# Designing a minibinder against a bacterial tetratricopeptide repeat protein

The target was a bacterial tetratricopeptide repeat protein, possibly a single domain of it. The site lay mainly on helices, where hydrophobic side chains were interspersed with charged and polar ones, and extended onto neighbouring loops.

Target sequence: MYFPFVKAACLLFVLTLSHTPVLLGNGEVRRLLRAEVQLKNAKVYLRTGQPEKGLMLLNRSLAANPDSPESWYTRGLANFKLERHEEACQDWKKACQMEVNWCLGEEYSKAGKFCLSNETGSLE

Starting minibinder sequence: QNLSPPELIIKIRQLQKLVAKAKRQGLGKAEIQAPAAEVAAQPPQEVDDEDDANEVYTEEEVEHIEAVLLA

Structure prediction before any mutation:
């Protein structure tokens, strides 16, 4: 119980003083922050050999923000580490479709060429 | 004001890097709450040791970032 005033003050501050037109911003801020934290923590889990935990966080991150090509790409990495190559390729394809810069990731060149050889007949 | 989702994500990532740098330096939470003007003195250099930290973010760190964003 080190900062009890912080908990109470944050709750009251958010509820009472949101008179500015940040209705879209407040809920969106919390949603996007959660998605970014889950993405960052998932990357840590992938680096430390826990791809199952990383995948679980990435599912949550994508539920909170499906418009994040990096989250799709990172879930592809998680699925690839779990030897789920079809799912990995689908996730990487999604990231690339959202932003072309994600078509050129270094991990894409290692395993993405493998996906291209298997997906020649499954283009949109 | 009018923050687009991509601008908000960039700001979130900048705040996460500041929190990680302050934590590594042991500067405490007061430094994190400092105005963005102090940020210019601590540029994000190349790959910081933070990429090697391998620690997940705590709830307290997330709450501080949220408070800064909503201020």
């Amino acid at each position: 119980m080190y900062f009890p005033f912080v908990k109470a003050a944050c709750l009251l501050f958010v509820l009472t003083l949101s008179h500015t037109p940040v209705l879209l911003g407040n809920g969106e801020v919390r949603r996007l922050l959660r998605a970014e934290v889950q993405l960052k923590n998932a990357k840590v889990y992938l680096r430390t050999g826990q791809p199952e935990k990383g995948l679980m966080l990435l599912n949550r991150s994508l539920a909170a923000n499906p418009d994040s090509p990096e989250s799709w790409y990172t879930r592809g990495l998680a699925n690839f580490k779990l030897e789920r190559h079809e799912e990995a390729c689908q996730d990487w394809k999604k990231a690339c479709q959202m932003e072309v810069n994600w078509c050129l990731g270094e991990e894409y060149s290692k395993a993405g060429k493998f996906c291209l050889s298997n997906e020649t007949g499954s283009l949109e | 004001q009018n923050l687009s989702p991509p601008e908000l994500i960039i700001k979130i990532r900048q705040l996460q890097k500041l929190v990680a740098k302050a934590k590594r330096q042991g500067l405490g939470k007061a430094e994190i709450q400092a105005p963005a003007a102090e940020v210019a003195a601590q540029p994000p250099q190349e790959v910081d040791d933070e990429d090697d930290a391998n620690e997940v973010y705590t709830e307290e760190e997330v709450e501080h970032i949220e408070a800064v964003l909503l201020a």

All structures and binding changes described here were computed, and none was measured. Each candidate was made by editing the working design, the best found up to that point, and was compared with it. The starting binder could not be placed on the target with confidence, so none of its residues had dependable contacts.

## Helices 1, 4 and 5 and the loop

The first candidate changed E to M at position 66, removing an acidic group from the binder's helix 5. With this edit, the complex was predicted to be less stable. The binder's placement remained uncertain, leaving no contact to explain the loss.

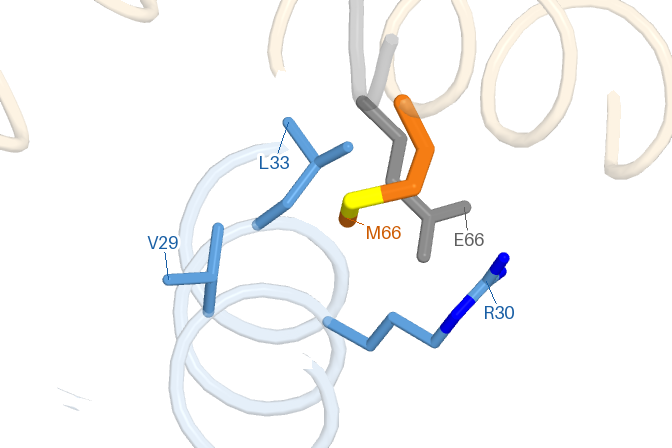
E to M at position 66 near target V29, R30 and L33, with the old binder overlaid on the new pose, the old side chain gray, the new one orange and target residues blue. Dashes in these pictures mark polar contacts in a single prediction; only those that persist from model to model count as bonds in the text.

The next edit was Y to K at position 57, in the loop between helices 4 and 5. Against the working design, it lowered predicted affinity. A flexible, positively charged chain had replaced an aromatic ring, but no reliable binding geometry emerged.

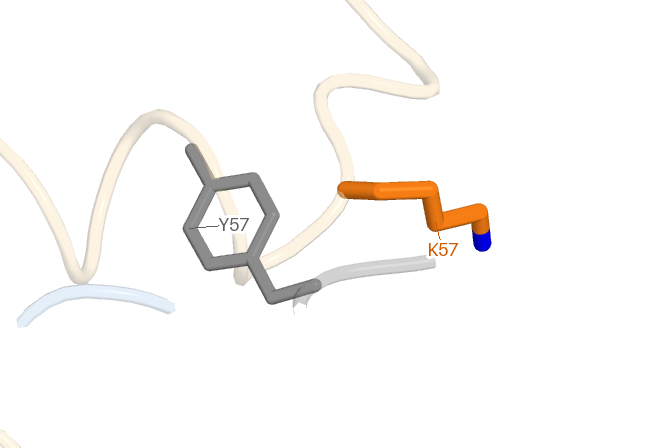
Y to K at position 57, with the old binder overlaid on the new pose and no target residue near enough to draw.

In helix 1, R to E at position 13 reversed a charge. The computed outcome was a destabilized complex. No partner could be assigned to the glutamate, so an electrostatic cause was only a possibility.

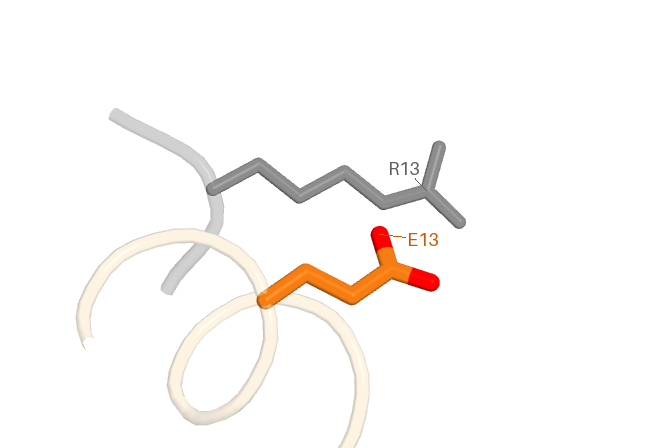
R to E at position 13, with the old binder superimposed on the new pose and no target residue within drawing range.

When D to Q at position 51 was introduced into helix 4, predicted binding held about steady. Neutralizing this charge left the placement unresolved, and the edit was not kept.

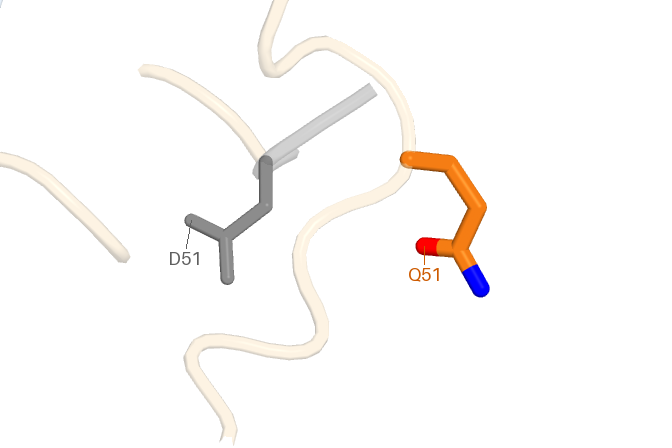
D to Q at position 51, with the old binder overlaid on the new pose and no target residue close by.

Another candidate carried R to M at position 13, a long side chain without a charge. Its modelled binding seemed weaker than the working design's. Again no contacts could be trusted, but the two results at this position suggested that arginine supplied something glutamate and methionine lacked.

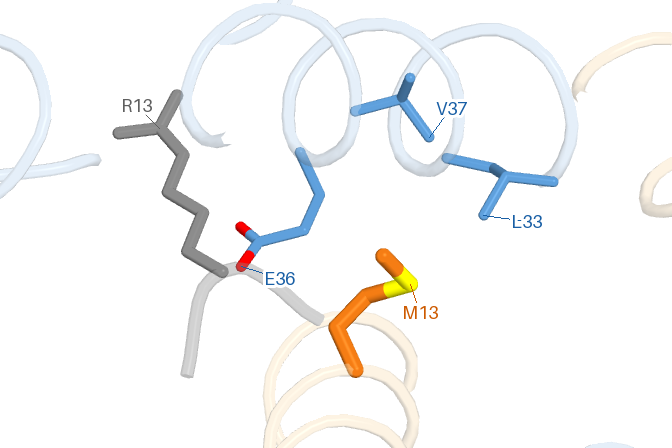
R to M at position 13 beside target L33, E36 and V37, with the old binder laid over the new pose.

Near the end of helix 5, L to F at position 70 enlarged a hydrophobic side chain. The complex was expected to be about as stable as before. The model did now place the binder, with F70 resting against target N26 and V29, but this brought no clear gain and leucine was retained.

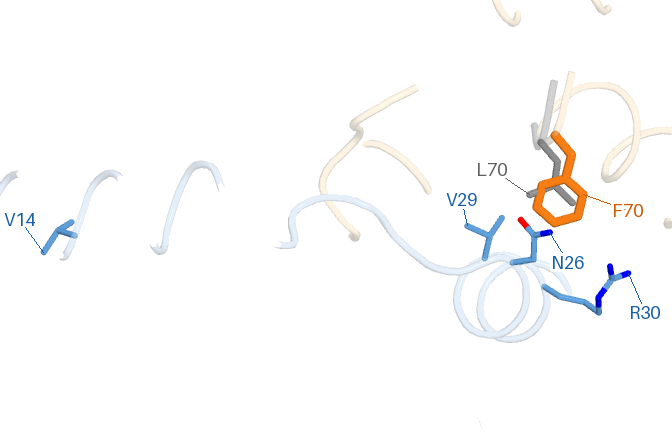
L to F at position 70, shown with target V14, N26, V29 and R30.

## Helices 1 and 5 with the residues between them

One candidate combined L to F at position 8 and I to T at position 12, both in helix 1, with E to L at position 66. Together they reduced predicted affinity below the baseline. The binder had no settled position, and the loss could not be assigned to any one edit.

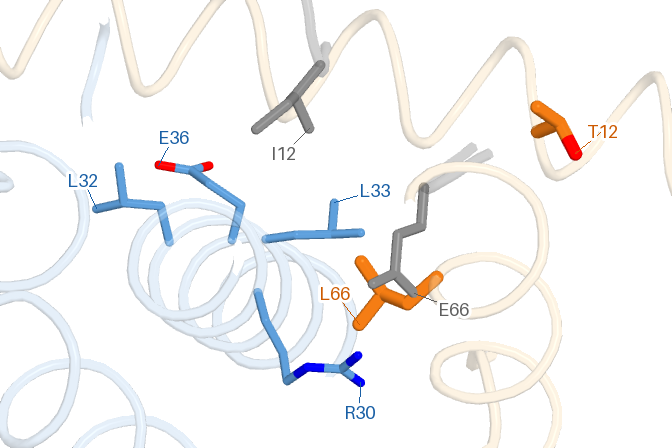
E to L at position 66 and I to T at position 12, with target R30, L32, L33 and E36.

A second combination joined R to M at position 13, N to A at position 54 in helix 4, and E to K at position 66. The modelled result was a less stable complex, again without a trustworthy geometry. M13 had already been unfavorable alone, so the other two edits could not be judged.

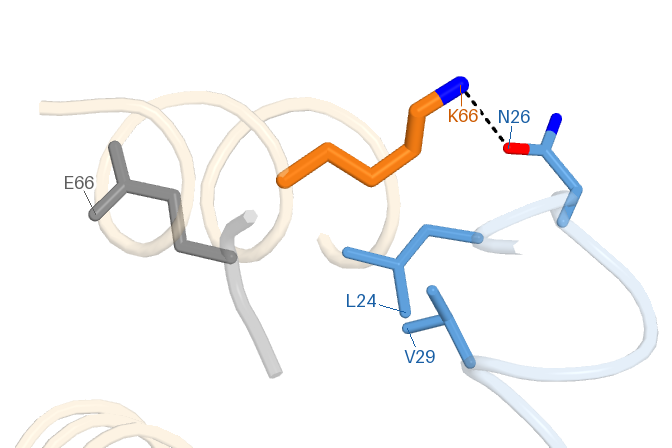
E to K at position 66 near target L24, N26 and V29, with the old binder overlaid on the new pose.

When Y to N at position 57 put a short amide in the loop, predicted binding declined. Like lysine, asparagine yielded no dependable contacts to account for the result.

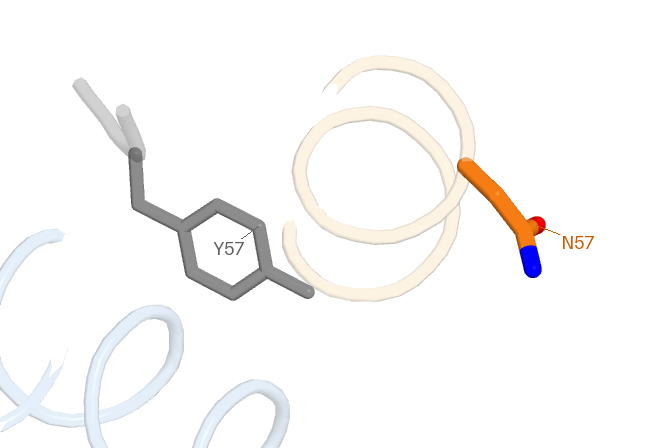
Y to N at position 57, with the old binder laid over the new pose and no target residue near enough to show.

For E to S at position 66, computed binding strength appeared lower than the working design's, and the placement stayed in doubt. Hydrophobic methionine and small, polar serine had now each fared worse than glutamate, hinting that the negative charge mattered.

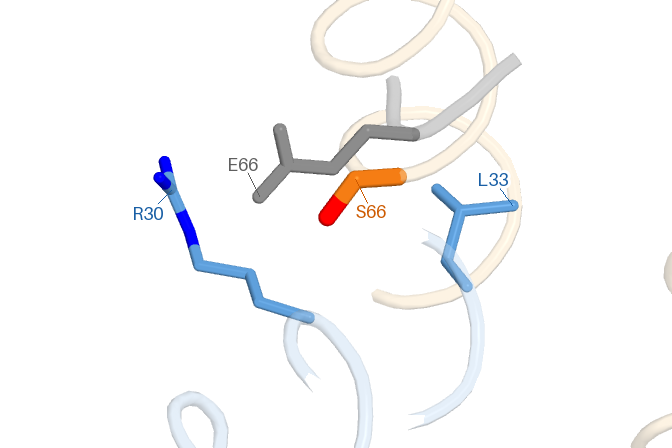
E to S at position 66 beside target R30 and L33, with the old binder superimposed on the new pose.

The next candidate carried L to Q at position 8, E to F at position 55 in the loop, and L to E at position 69 in helix 5. With these edits, the complex was predicted to be less stable. Losing two leucines may have removed useful hydrophobic surface, though neither a reliable structure nor a single edit tested that idea.

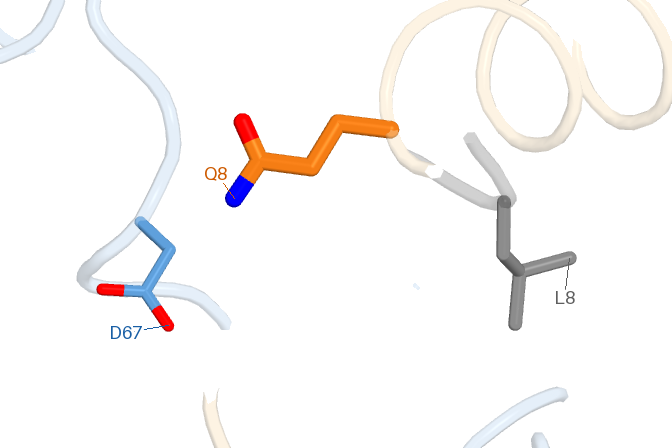
L to Q at position 8, shown with target D67.

L to N at position 70 exchanged a hydrophobic side chain for a polar one of similar size. Relative to the working design, it lowered expected affinity and gave no definite placement. Since phenylalanine had been tolerated, the position seemed to prefer a nonpolar residue.

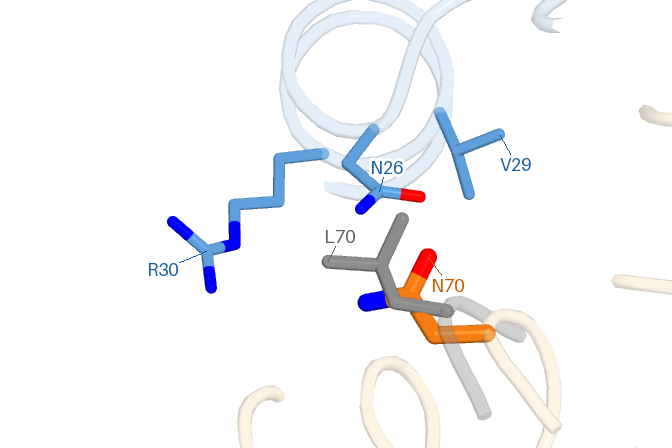
L to N at position 70, with target N26, V29 and R30 and the old binder overlaid on the new pose.

## The loop and its flanking helices

Y to R at position 57 replaced the loop tyrosine, which had no assignable partner, with a long basic side chain. The predicted outcome was a large stabilization, and this candidate became the working design. The binder now had a defined position, with R57 lying against target V37 and K40 and joined to target N41 by a backbone hydrogen bond.

Charge alone was an unlikely reason, because lysine had fared worse than tyrosine and R57 sat near the like charge of target K40. Arginine's longer reach and flat guanidinium group may have fitted this surface better, although the contacts did not fully explain so large a gain.

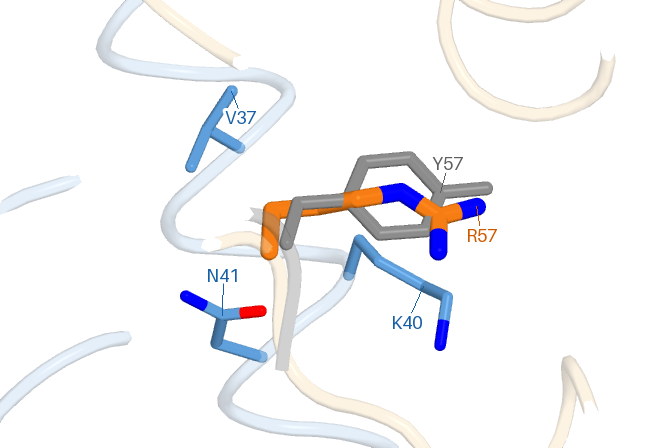
Y to R at position 57, with target V37, K40 and N41.

The following candidate combined P to K at position 5 in helix 1, D to E at position 49 in helix 4, and E to T at position 55. Binder P5 had rested on target L24, D49 had lacked a consistent partner, and E55 had formed a backbone hydrogen bond with target K40. When these edits were introduced, predicted binding improved, and all three were carried forward.

The new K5 lay against target L32, hydrogen bonded to N65 and formed a salt bridge with D67. Binder E49 still had no consistent partner, T55 kept the backbone bond, and L8 lost its contact with target L32. Lysine, whose hydrocarbon stem can cover a leucine while its tip reaches polar groups, was a plausible source of the gain, but it was never tested alone.

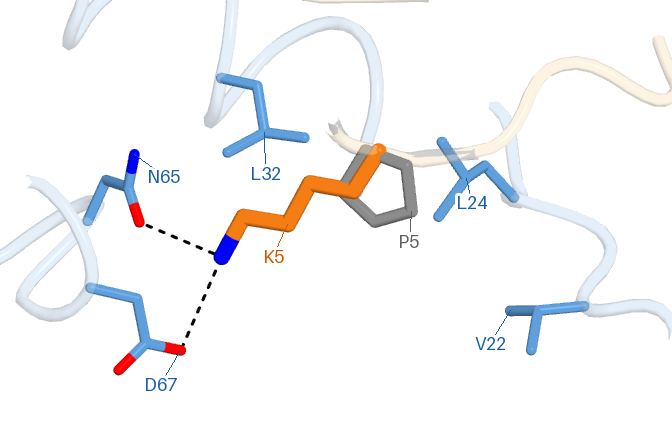
P to K at position 5, with target V22, L24, L32, N65 and D67.

L to S at position 70 shortened a side chain that had nestled against target N26, V29 and R30. Modelled binding seemed far weaker than the working design's, and the binder could no longer be placed reliably. Serine was probably too small and polar to cover this patch, consistent with asparagine's decline and phenylalanine's tolerance.

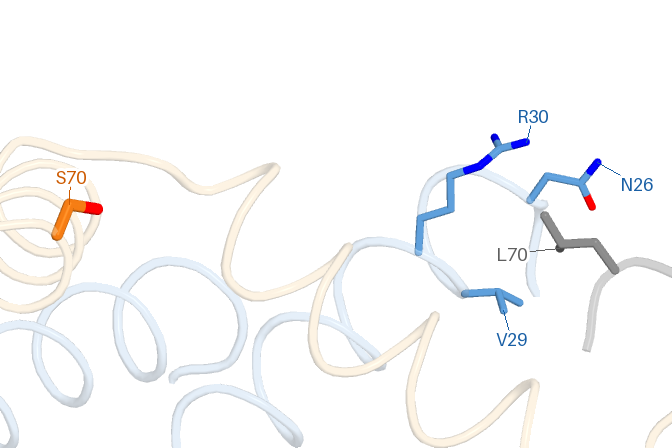
L to S at position 70 beside target N26, V29 and R30, with the variant laid onto the earlier design's pose.

Another candidate joined K to E at position 21 in helix 1, E to S at position 50 in helix 4, and R to Y at position 57. Neither K21 nor E50 had touched the target consistently, whereas R57 had engaged target V37, K40 and N41. With these edits, the complex was predicted to be far less stable, and its geometry became uncertain. The return to tyrosine was the likeliest cause, given the earlier single edit at position 57, though the other two may have contributed.

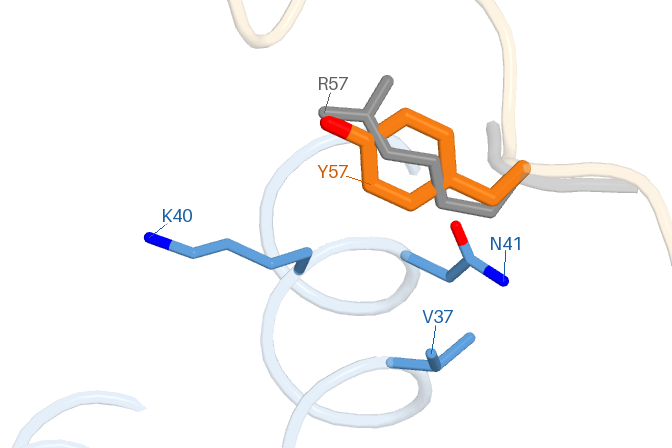
R to Y at position 57, shown with target V37, K40 and N41.

## The assembled interface

The best design overall carried K5, E49, T55 and R57. It was predicted to bind far better than the starting binder, and its interface was modelled with confidence.

Final minibinder sequence: QNLSKPELIIKIRQLQKLVAKAKRQGLGKAEIQAPAAEVAAQPPQEVDEEDDANTVRTEEEVEHIEAVLLA

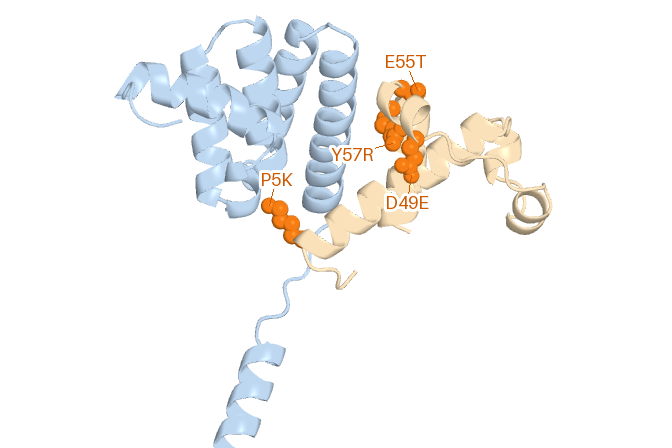
The whole final complex, with the target pale blue, the binder pale orange and the side chains that differ from the start as orange spheres.

## What this target wants from a binder

The predictions favored hydrophobic cover over target L24, V29, L32, L33 and V37, supplied by binder L8 and I12 in helix 1 and V62, I65, L69 and L70 in helix 5. Position 70 accepted leucine or phenylalanine, whereas polar asparagine and serine were disfavored.

Around this core, the model favored complementary charges. Binder R13 formed salt bridges with target E36 and E70, and binder E66 with target R30, which may explain why every candidate replacing either fared worse, even before a placement was established. Binder K5 paired with target D67, although its individual contribution remained uncertain.

Helix 4 and the loop held the other side of the site. Binder D52 and T55 made backbone hydrogen bonds with target K40, binder A53 and N54 met target R47, and binder V56 rested on target N41, V44 and Y45. At position 57 the predictions strongly favored arginine, with tyrosine, lysine and asparagine all poorer choices. Overall, they favored keeping that arginine, and avoiding both polar residues at position 70 and loss of the charges at positions 13 and 66.